# Editing a minibinder against an HTH arsR-type protein

The target is an HTH arsR-type domain-containing protein from Nocardiaceae.

Target sequence: MTTATERIGRAITAGGPDVTGKSPLAYSGGVSEGTDPGEVFRALADPTRRVILDELAERDGQTLFELCGRLTMRHQLSSTRQAISQHLDVLSGAGLVRTSREGRYKFHYLNREPLRNLTDRWLKE

Starting binder: QENLLRLFNPTGDPEKDLRLFRRFEALMKDVFGSDYEAAIKDKEKKRRVLQFFRGMFADDDDDDDDEEDLLQARIMEKIFDALAAQ

A model of the two together, with the target as the first chain:
């Protein structure tokens, strides 16, 4: 039995063919963004991604150019633009970052909803 | 601030150009700290920051994100030049 959490990193190490995205859990393709706890945990495991979220919590609605500048100069990250862009893709896939386009500019916003939903399991009174 | 807006007309839309200028001003303050006006007149620091942004995006292919980043880098350079000329 393969969970959604194991689909990306540990999908069928012995079987091989099931890495094509057809999950034996049948309807795993129906997982909605921002409600998959495994995806949120994986996204938060990387310290660079946590710094990116910290920056967006301080100043929402930034382009990749602005994030690269602030992450590099204020947070002393040595990540390349490509690495930061890939981190943003991971965060967007986990529902922790939303994007909006205005003209040629793509703005990134912190979405706290998946965090609230995740922690409600243990912090709800 | 109105004088700088006249020097920067990258979109031709004054409202969009003012918002773009305000975004770059905020970025410069965050990057250089509270002393950004003195920092932009420091030629070595200006050169290093501009070279960093240009180097970060210089090797990219011409996809949409790369064009956006190159445009912002050029606008940042023009803002530096205009402020240094004051």
């Amino acid at each position: 039995m393969t969970t959604a959490t194991e689909r990306i990193g540990r999908a069928i190490t012995a079987g091989g063919p099931d890495v094509t995205g057809k999950s034996p859990l049948a309807y795993s393709g129906g997982v909605s963004e921002g409600t998959d706890p495994g995806e949120v945990f994986r996204a938060l495991a990387d310290p660079t991604r946590r710094v990116i979220l910290d920056e967006l919590a301080e100043r929402d609605g930034q382009t990749l150019f602005e994030l690269c500048g602030r992450l590099t100069m204020r947070h002393q990250l040595s990540s390349t633009r490509q690495a930061i862009s890939q981190h943003l893709d991971v965060l967007s896939g986990a529902g922790l970052v939303r994007t909006s386009r205005e003209g040629r500019y793509k703005f990134h916003y912190l979405n706290r909803e998946p965090l609230r939903n995740l922690t409600d399991r243990w912090l709800k009174e | 601030q109105e004088n700088l807006l006249r020097l920067f007309n990258p979109t031709g839309d004054p409202e969009k150009d003012l918002r773009l200028f305000r975004r770059f001003e905020a970025l410069m303050k965050d990057v250089f700290g509270s002393d950004y006006e003195a920092a932009i007149k420091d030629k070595e620091k200006k050169r290093r920051v501009l070279q960093f942004f240009r180097g970060m995006f210089a090797d990219d292919d011409d996809d949409d994100d790369d064009e956006e980043d190159l445009l912002q880098a050029r606008i940042m350079e023009k803002i530096f030049d205009a402020l240094a000329a004051q």

All structures and binding outcomes here are computer predictions rather than measurements.

## 1. R19Y, D30K and F53Y

In the starting binder, the first parent, helix 2 forms salt bridges from R19 to target E102 and from D30 to target R59, R70 and R74. F53, in helix 4, packs against target F65. Together, the edits sharply decrease predicted affinity, and the parent stays. No reliable complex emerges, perhaps because K30 brings positive charge to three arginines.

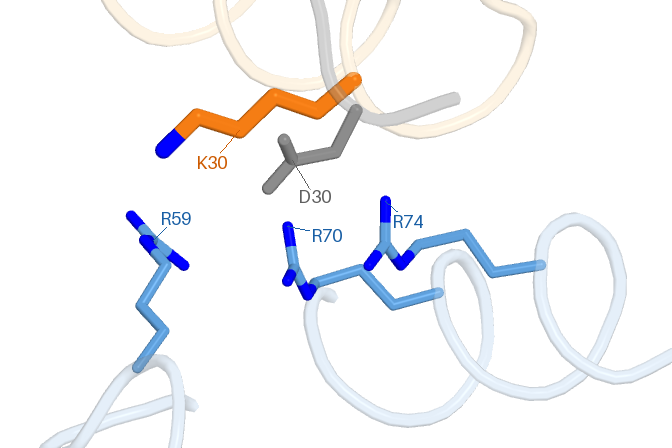
D30K with target R59, R70 and R74; close-ups show old side chains in gray, new ones in orange and target residues in blue. Throughout, dashed lines are the polar contacts of just the one model drawn; the discussion ignores those that don't recur across predictions.

## 2. D60V, L71H and Q72E

Binder loop residue D60 pairs with target R81. In helix 5, L71 grazes target Y105, while Q72 hydrogen-bonds to target T63 and packs against F65 and Y105. From what the model says, these edits likely enhance binding greatly, and this design becomes the parent.

E72 hydrogen-bonds to target Y105, V60 only brushes R81 and Q82, and H71 makes no lasting contact. The binder repositions, giving up salt bridges from R19 and R23, while its L27 gains target G69 and M73 and its D30 gains a backbone hydrogen bond to target R74. The new seating may explain the gain, but no edit is isolated.

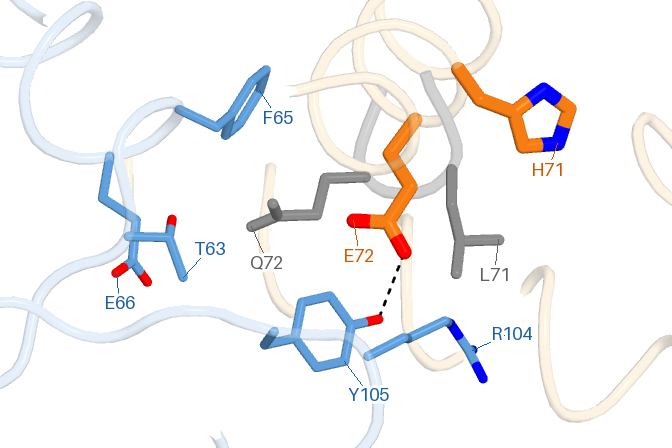
Q72E and L71H with target T63, F65, E66, R104 and Y105.

## 3. D30I, F52L and D69S

Binder D30 pairs with the three target arginines, and F52, in helix 4, covers target F65, C68, G69 and M73. D69, in helix 5, hydrogen-bonds to the backbone of target F65. The model estimates that the edits greatly diminish binding, so none is kept. It cannot place the binder reliably, plausibly because isoleucine forms no salt bridges and leucine covers less surface than phenylalanine.

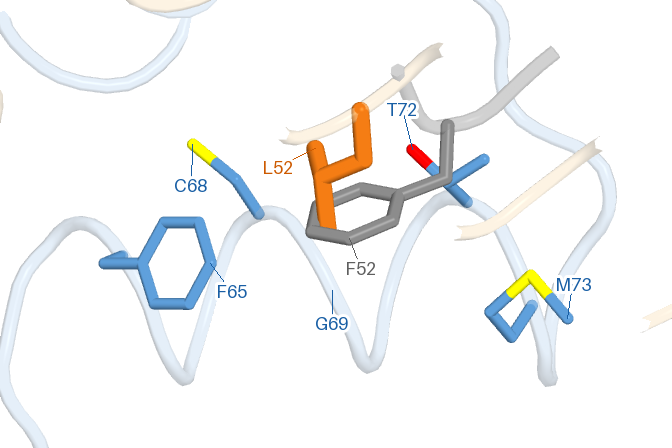
F52L with target F65, C68, G69, T72 and M73.

## 4. E68Q and D69F

In binder helix 5, E68 rests on target R104 and Y105, and D69 on target F65. The model suggests that the pair leaves affinity lower than before, and the parent stands. Q68 keeps both neighbours, and F69 packs against target L64, F65, C68 and R81. However, the binder shifts and loses the L27 and D30 contacts gained in design 2, which may outweigh the added packing.

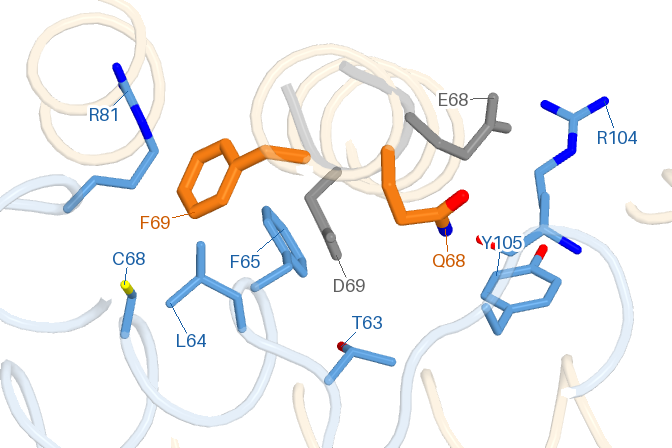
D69F and E68Q with target T63, L64, F65, C68, R81, R104 and Y105.

## 5. F24Y and D69F

Binder F24, in helix 2, has no stable target partner, while D69 bonds to the backbone of target F65. Set against the parent, this variant has inferior predicted binding and is dropped. Y24 reaches target F65, and F69 packs as in design 4. The same helix 2 contacts disappear in a shifted pose, so local gains again seem to carry a distant cost.

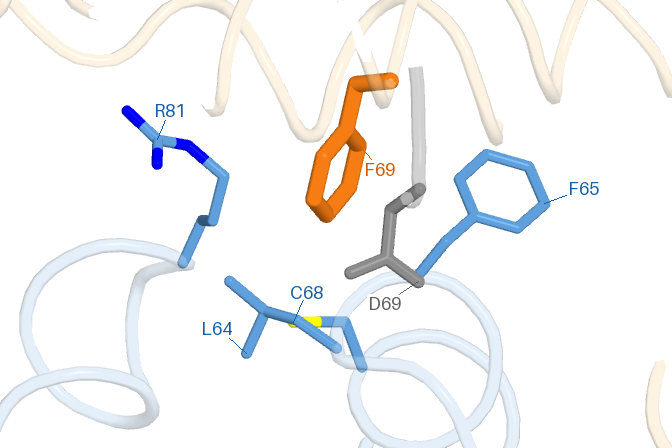
D69F with target L64, F65, C68 and R81, the old binder laid onto the new pose.

## 6. V60H and D69N

Binder V60 skims target R81 and Q82 from its loop, and D69 lies against target F65. In the model, these edits render the binder far less sticky toward the target, and both are discarded. H60 packs against target Q82, while N69 keeps the backbone bond and touches target L64. Neither local change explains the drop, though the binder again moves and its L27 leaves target G69 and M73.

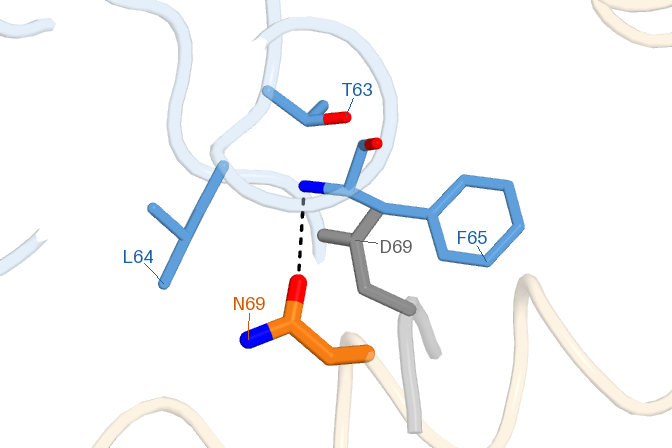
D69N with target T63, L64 and F65.

## 7. F52D and E72R

Binder F52 covers the target patch around F65 and M73, and E72 hydrogen-bonds to target Y105. The changes steeply decrease predicted affinity, leaving the parent in place. No dependable pose is found. Aspartate is probably costly on a largely nonpolar patch, and the charge reversal at 72 may add to the penalty.

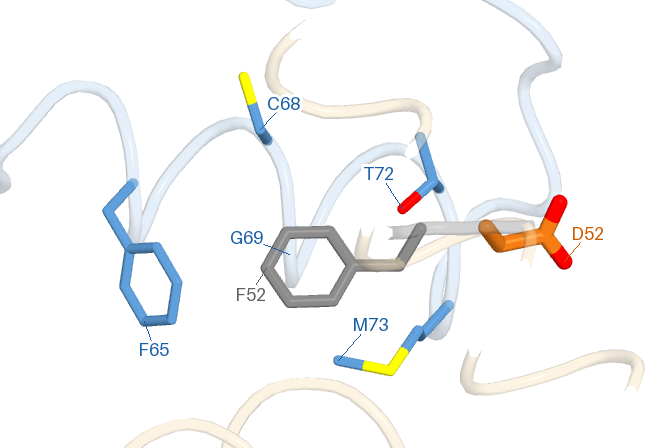
F52D with target F65, C68, G69, T72 and M73, the variant laid onto the earlier design's pose.

## 8. R19A, A58L and M76E

Binder R19 has no steady partner in this parent, loop residue A58 touches target T80, and M76, in helix 5, packs against target F65. According to the model, the edits likely diminish binding severely, and they are not retained. The pose shifts, and none of the new residues holds a contact. Replacing methionine with a carboxylate plausibly removes useful nonpolar cover from target F65.

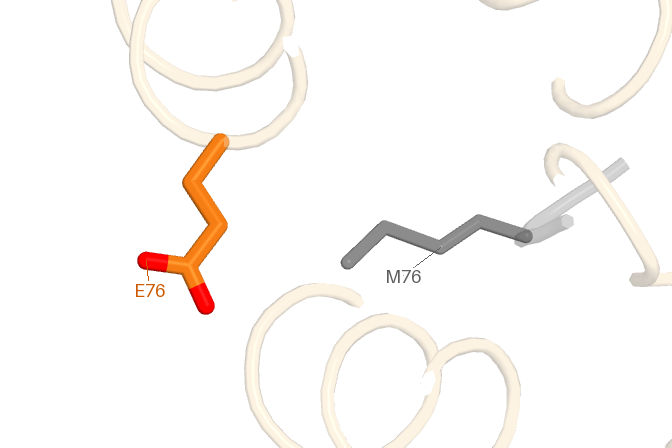
M76E, the old binder laid onto the new pose, with no target residue close enough to draw.

## 9. V49I and A58N

Binder V49, in helix 4, packs against target M73, and A58 against target T80. The model estimates that the pair diminishes binding, so the parent continues. Both contacts vanish as the binder moves, and its L27 also leaves target M73. Each new side chain is larger, so crowding is a possible cause.

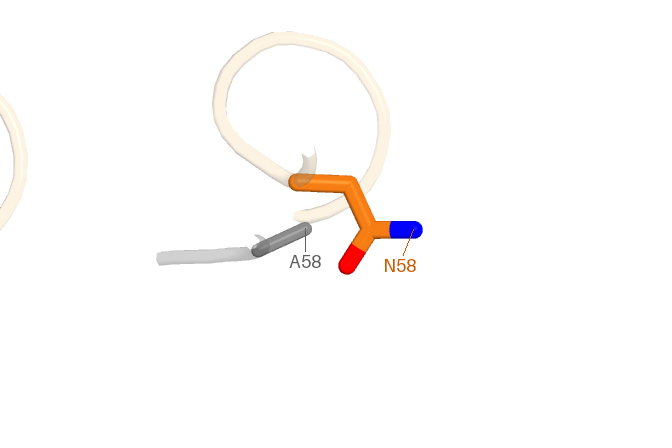
A58N, the old binder laid onto the new pose, with no target residue close enough to draw.

## 10. R48K, D66E and E72D

Binder R48, in helix 4, hydrogen-bonds to the backbone of target M73 and touches Q76. In helix 5, D66 pairs with target R81 and E72 bonds to target Y105. The model suggests that the edits leave affinity much lower, and none carries forward. K48 only packs against target M73, E66 loses its partners, and D72 pairs with target R104 instead. Every charge is conserved, which points to side-chain reach and shape.

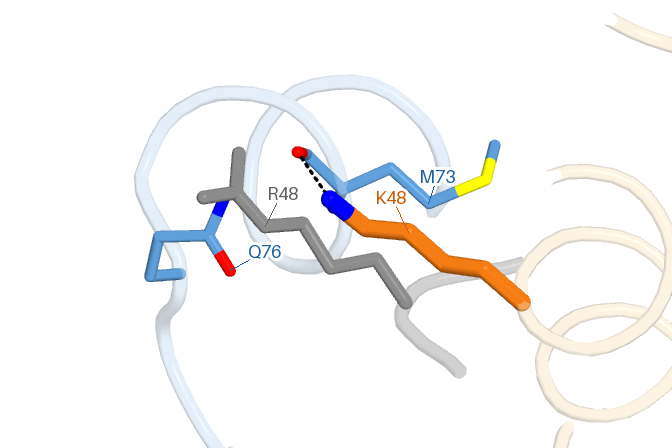
R48K with target M73 and Q76.

## 11. F52M, A58P and D69E

Binder F52 spans target F65, C68, G69 and M73, while A58 meets target T80 and D69 meets target F65. Compared with the parent, the variant is far inferior in predicted binding and is set aside. In a shifted pose, M52 touches only target T72 and M73, P58 grazes R81, and E69 rests on L64. A flexible methionine seems a poor substitute for the broad ring.

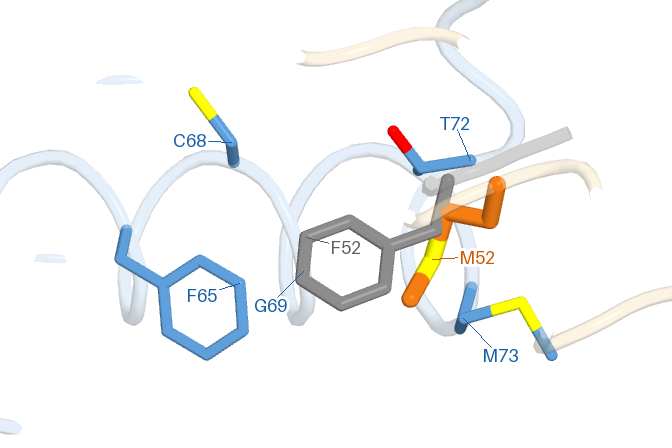
F52M with target F65, C68, G69, T72 and M73.

## 12. M28I, L70F and E72P

Binder M28, in helix 2, touches target M73. In helix 5, L70 touches target R81 and E72 bonds to target Y105. These edits make the modelled binder much less sticky, so the parent remains. No credible complex forms. Proline lacks a backbone amide hydrogen and may distort helix 5, although the other edits could contribute.

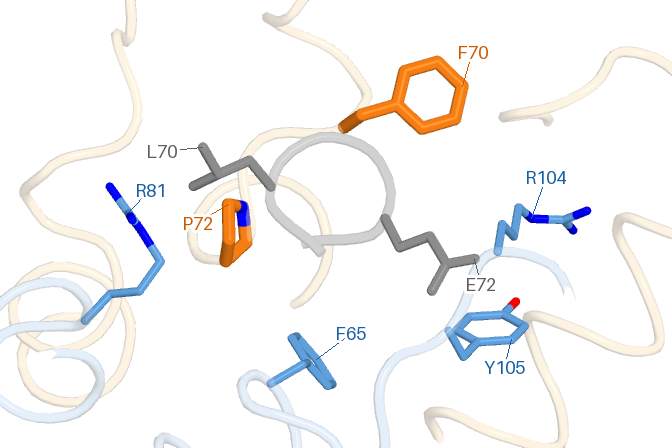
L70F and E72P with target F65, R81, R104 and Y105, the variant laid onto the earlier design's pose.

## 13. A58G and D69F

Binder A58 rests on target T80, and D69 hydrogen-bonds to the backbone of target F65. The two changes increase predicted affinity, and this design becomes the parent.

G58 brushes target R81, and F69 packs against target L64, F65 and R81. Binder L20 gains target Y105 and binder R23 bonds to target T63, although L27 loses target M73 and D30 loses its salt bridge to target R74. D69F also appears in the less favorable designs 4 and 5, so its value seems to depend on context. A more flexible glycine loop may accommodate the ring without shifting the binder.

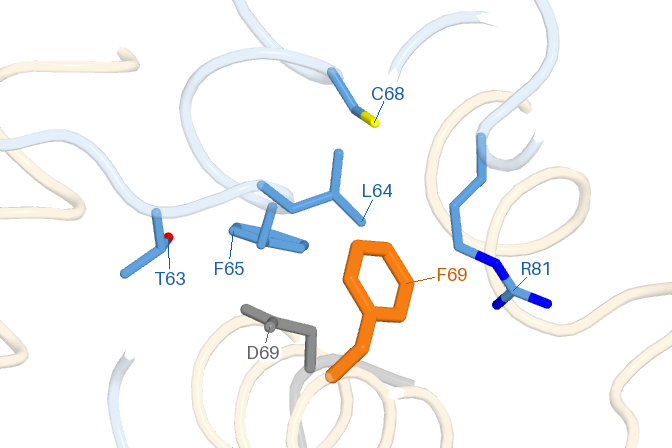
D69F with target T63, L64, F65, C68 and R81.

## 14. E68D and E72D

Binder E68 now pairs with target R101, while E72 bonds to target T63 and packs against F65 and Y105. From what the model says, shortening both likely diminishes binding greatly, and the glutamates stay. D68 switches to target R104, and D72 keeps the aromatic contacts but loses target T63, as does binder R23. Aspartate appears too short for the original partners.

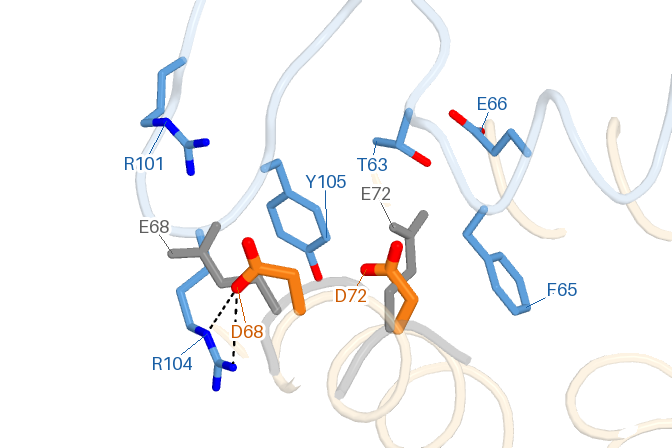
E72D and E68D with target T63, F65, E66, R101, R104 and Y105.

## 15. F53K and E68Q

Binder F53 packs against target F65, and E68 forms its salt bridge with target R101. The model estimates a large loss of binding, so the parent is kept. K53 has no stable contact, and Q68 hydrogen-bonds to target R104 instead of pairing with R101. Losing aromatic packing and a charge pair together may account for the result.

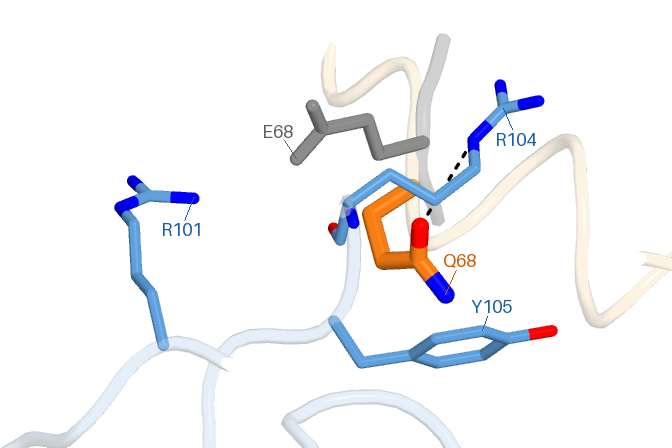
E68Q with target R101, R104 and Y105.

## 16. D35L and V60P

Both positions lie in binder loops, where D35 has no steady partner and V60 grazes target R81. The model suggests that the edits leave affinity far lower, and neither is adopted. Neither new residue holds a contact, but the binder shifts and its R23 and D30 lose hydrogen bonds. The effect is probably indirect, perhaps through altered loop shape.

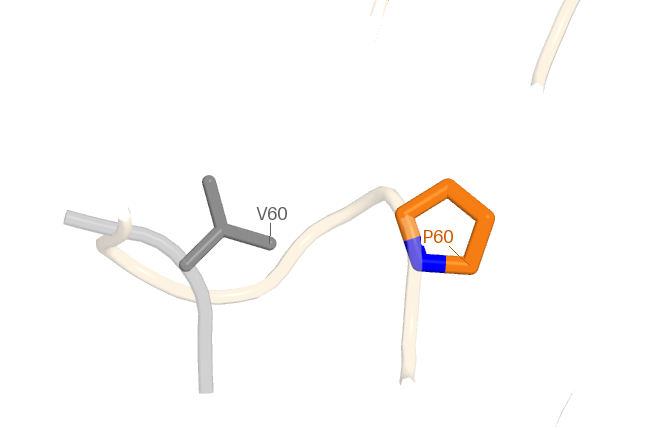
V60P, the old binder laid onto the new pose, with no target residue close enough to draw.

## 17. R23K and E72P

Binder R23, in helix 2, pairs with target E66 and packs against F107. Both it and binder E72 hydrogen-bond to target T63. Against the parent, the variant shows far inferior predicted binding and is abandoned. As in design 12, which shares P72, no reliable pose emerges. Helix distortion is again plausible, and lysine may not reproduce arginine's several interactions.

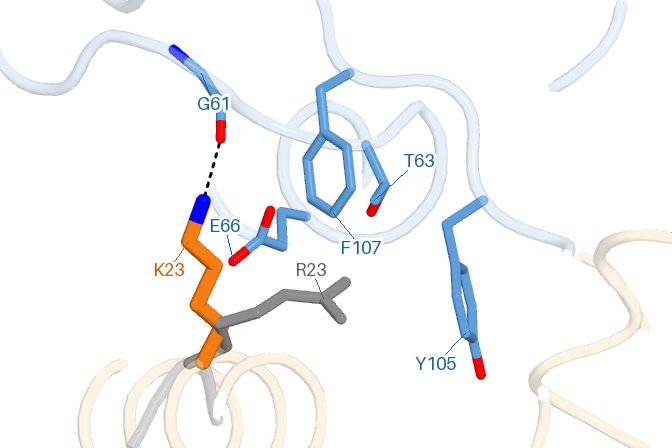
R23K with target G61, T63, E66, Y105 and F107.

## 18. L27F, F53V and E68R

Binder L27, in helix 2, rests on target G69 and R70, while F53 meets target F65 and E68 pairs with target R101. In the model, the edits render the binder far less sticky, and the parent persists. F27 adds contacts with target F65 and E66, but V53 loses its contact and R68 sits close to target R101. Repulsion and lost packing probably outweigh the added contacts.

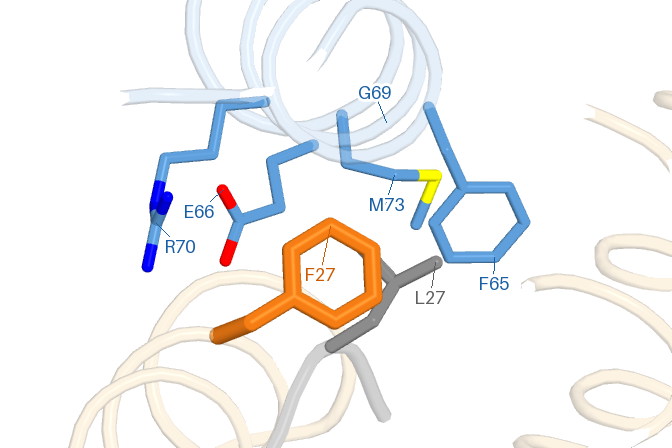
L27F with target F65, E66, G69, R70 and M73.

## 19. L27Q, F69E and E72Q

Binder L27 packs against target G69 and R70, F69 against target L64, F65 and R81, and E72 bonds to target T63. The changes sharply decrease predicted affinity and are not kept. The model finds no trustworthy pose, plausibly because two nonpolar contact residues become polar at once.

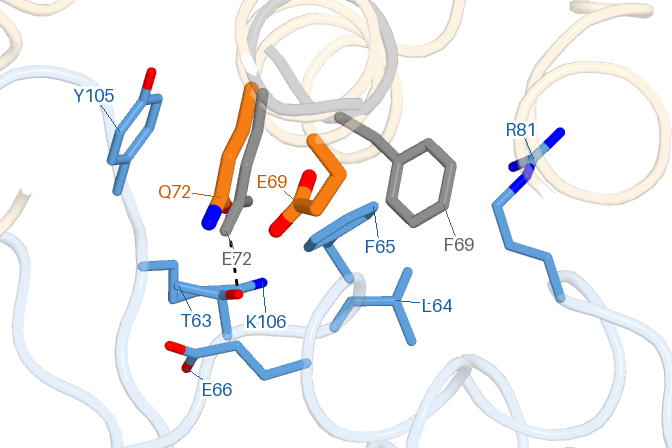
F69E and E72Q with target T63, L64, F65, E66, R81, Y105 and K106.

## What the predictions favor

Design 13 is the best overall, carrying A58G, D60V, D69F, L71H and Q72E. Its interface is modelled with confidence, and its predicted binding is far better than that of the starting binder.

Final binder: QENLLRLFNPTGDPEKDLRLFRRFEALMKDVFGSDYEAAIKDKEKKRRVLQFFRGMFGDVDDDDDDEEFLHEARIMEKIFDALAAQ

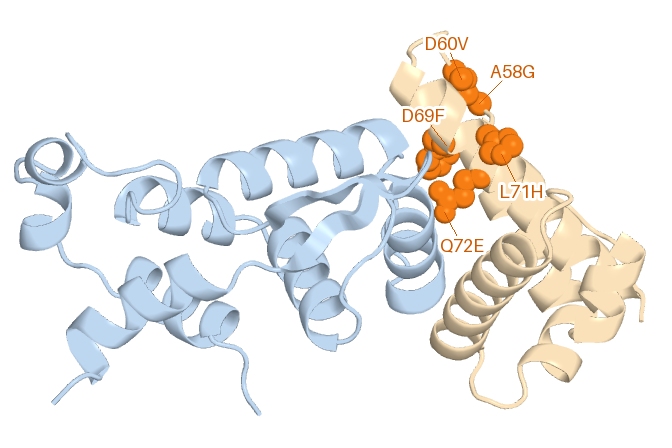
The whole final complex, with the target in pale blue, the binder in pale orange and side chains that differ from the start as orange spheres.

The predictions favor nonpolar cover for target F65, supplied by binder F52, F53, F69, A73 and M76, with F69 succeeding only alongside G58. Nearby, binder L27 packs against target G69 and R70, while V31, V49 and F52 cover target M73.

Around this core, they favor polar groups of matching charge and reach. Binder D30 pairs with target R59 and R70, and binder D65 and E68 with target R101. Binder R23 and E72 share target T63, R48 bonds to the backbone of target M73, and H71 bonds to target R104.

Because edits always come in groups, the warnings are inferences. The predictions disfavor smaller or charged replacements at binder positions 52 and 53, positive charge facing the target's arginines, aspartate at 68 or 72, proline in helix 5, and side chains larger than alanine at 58.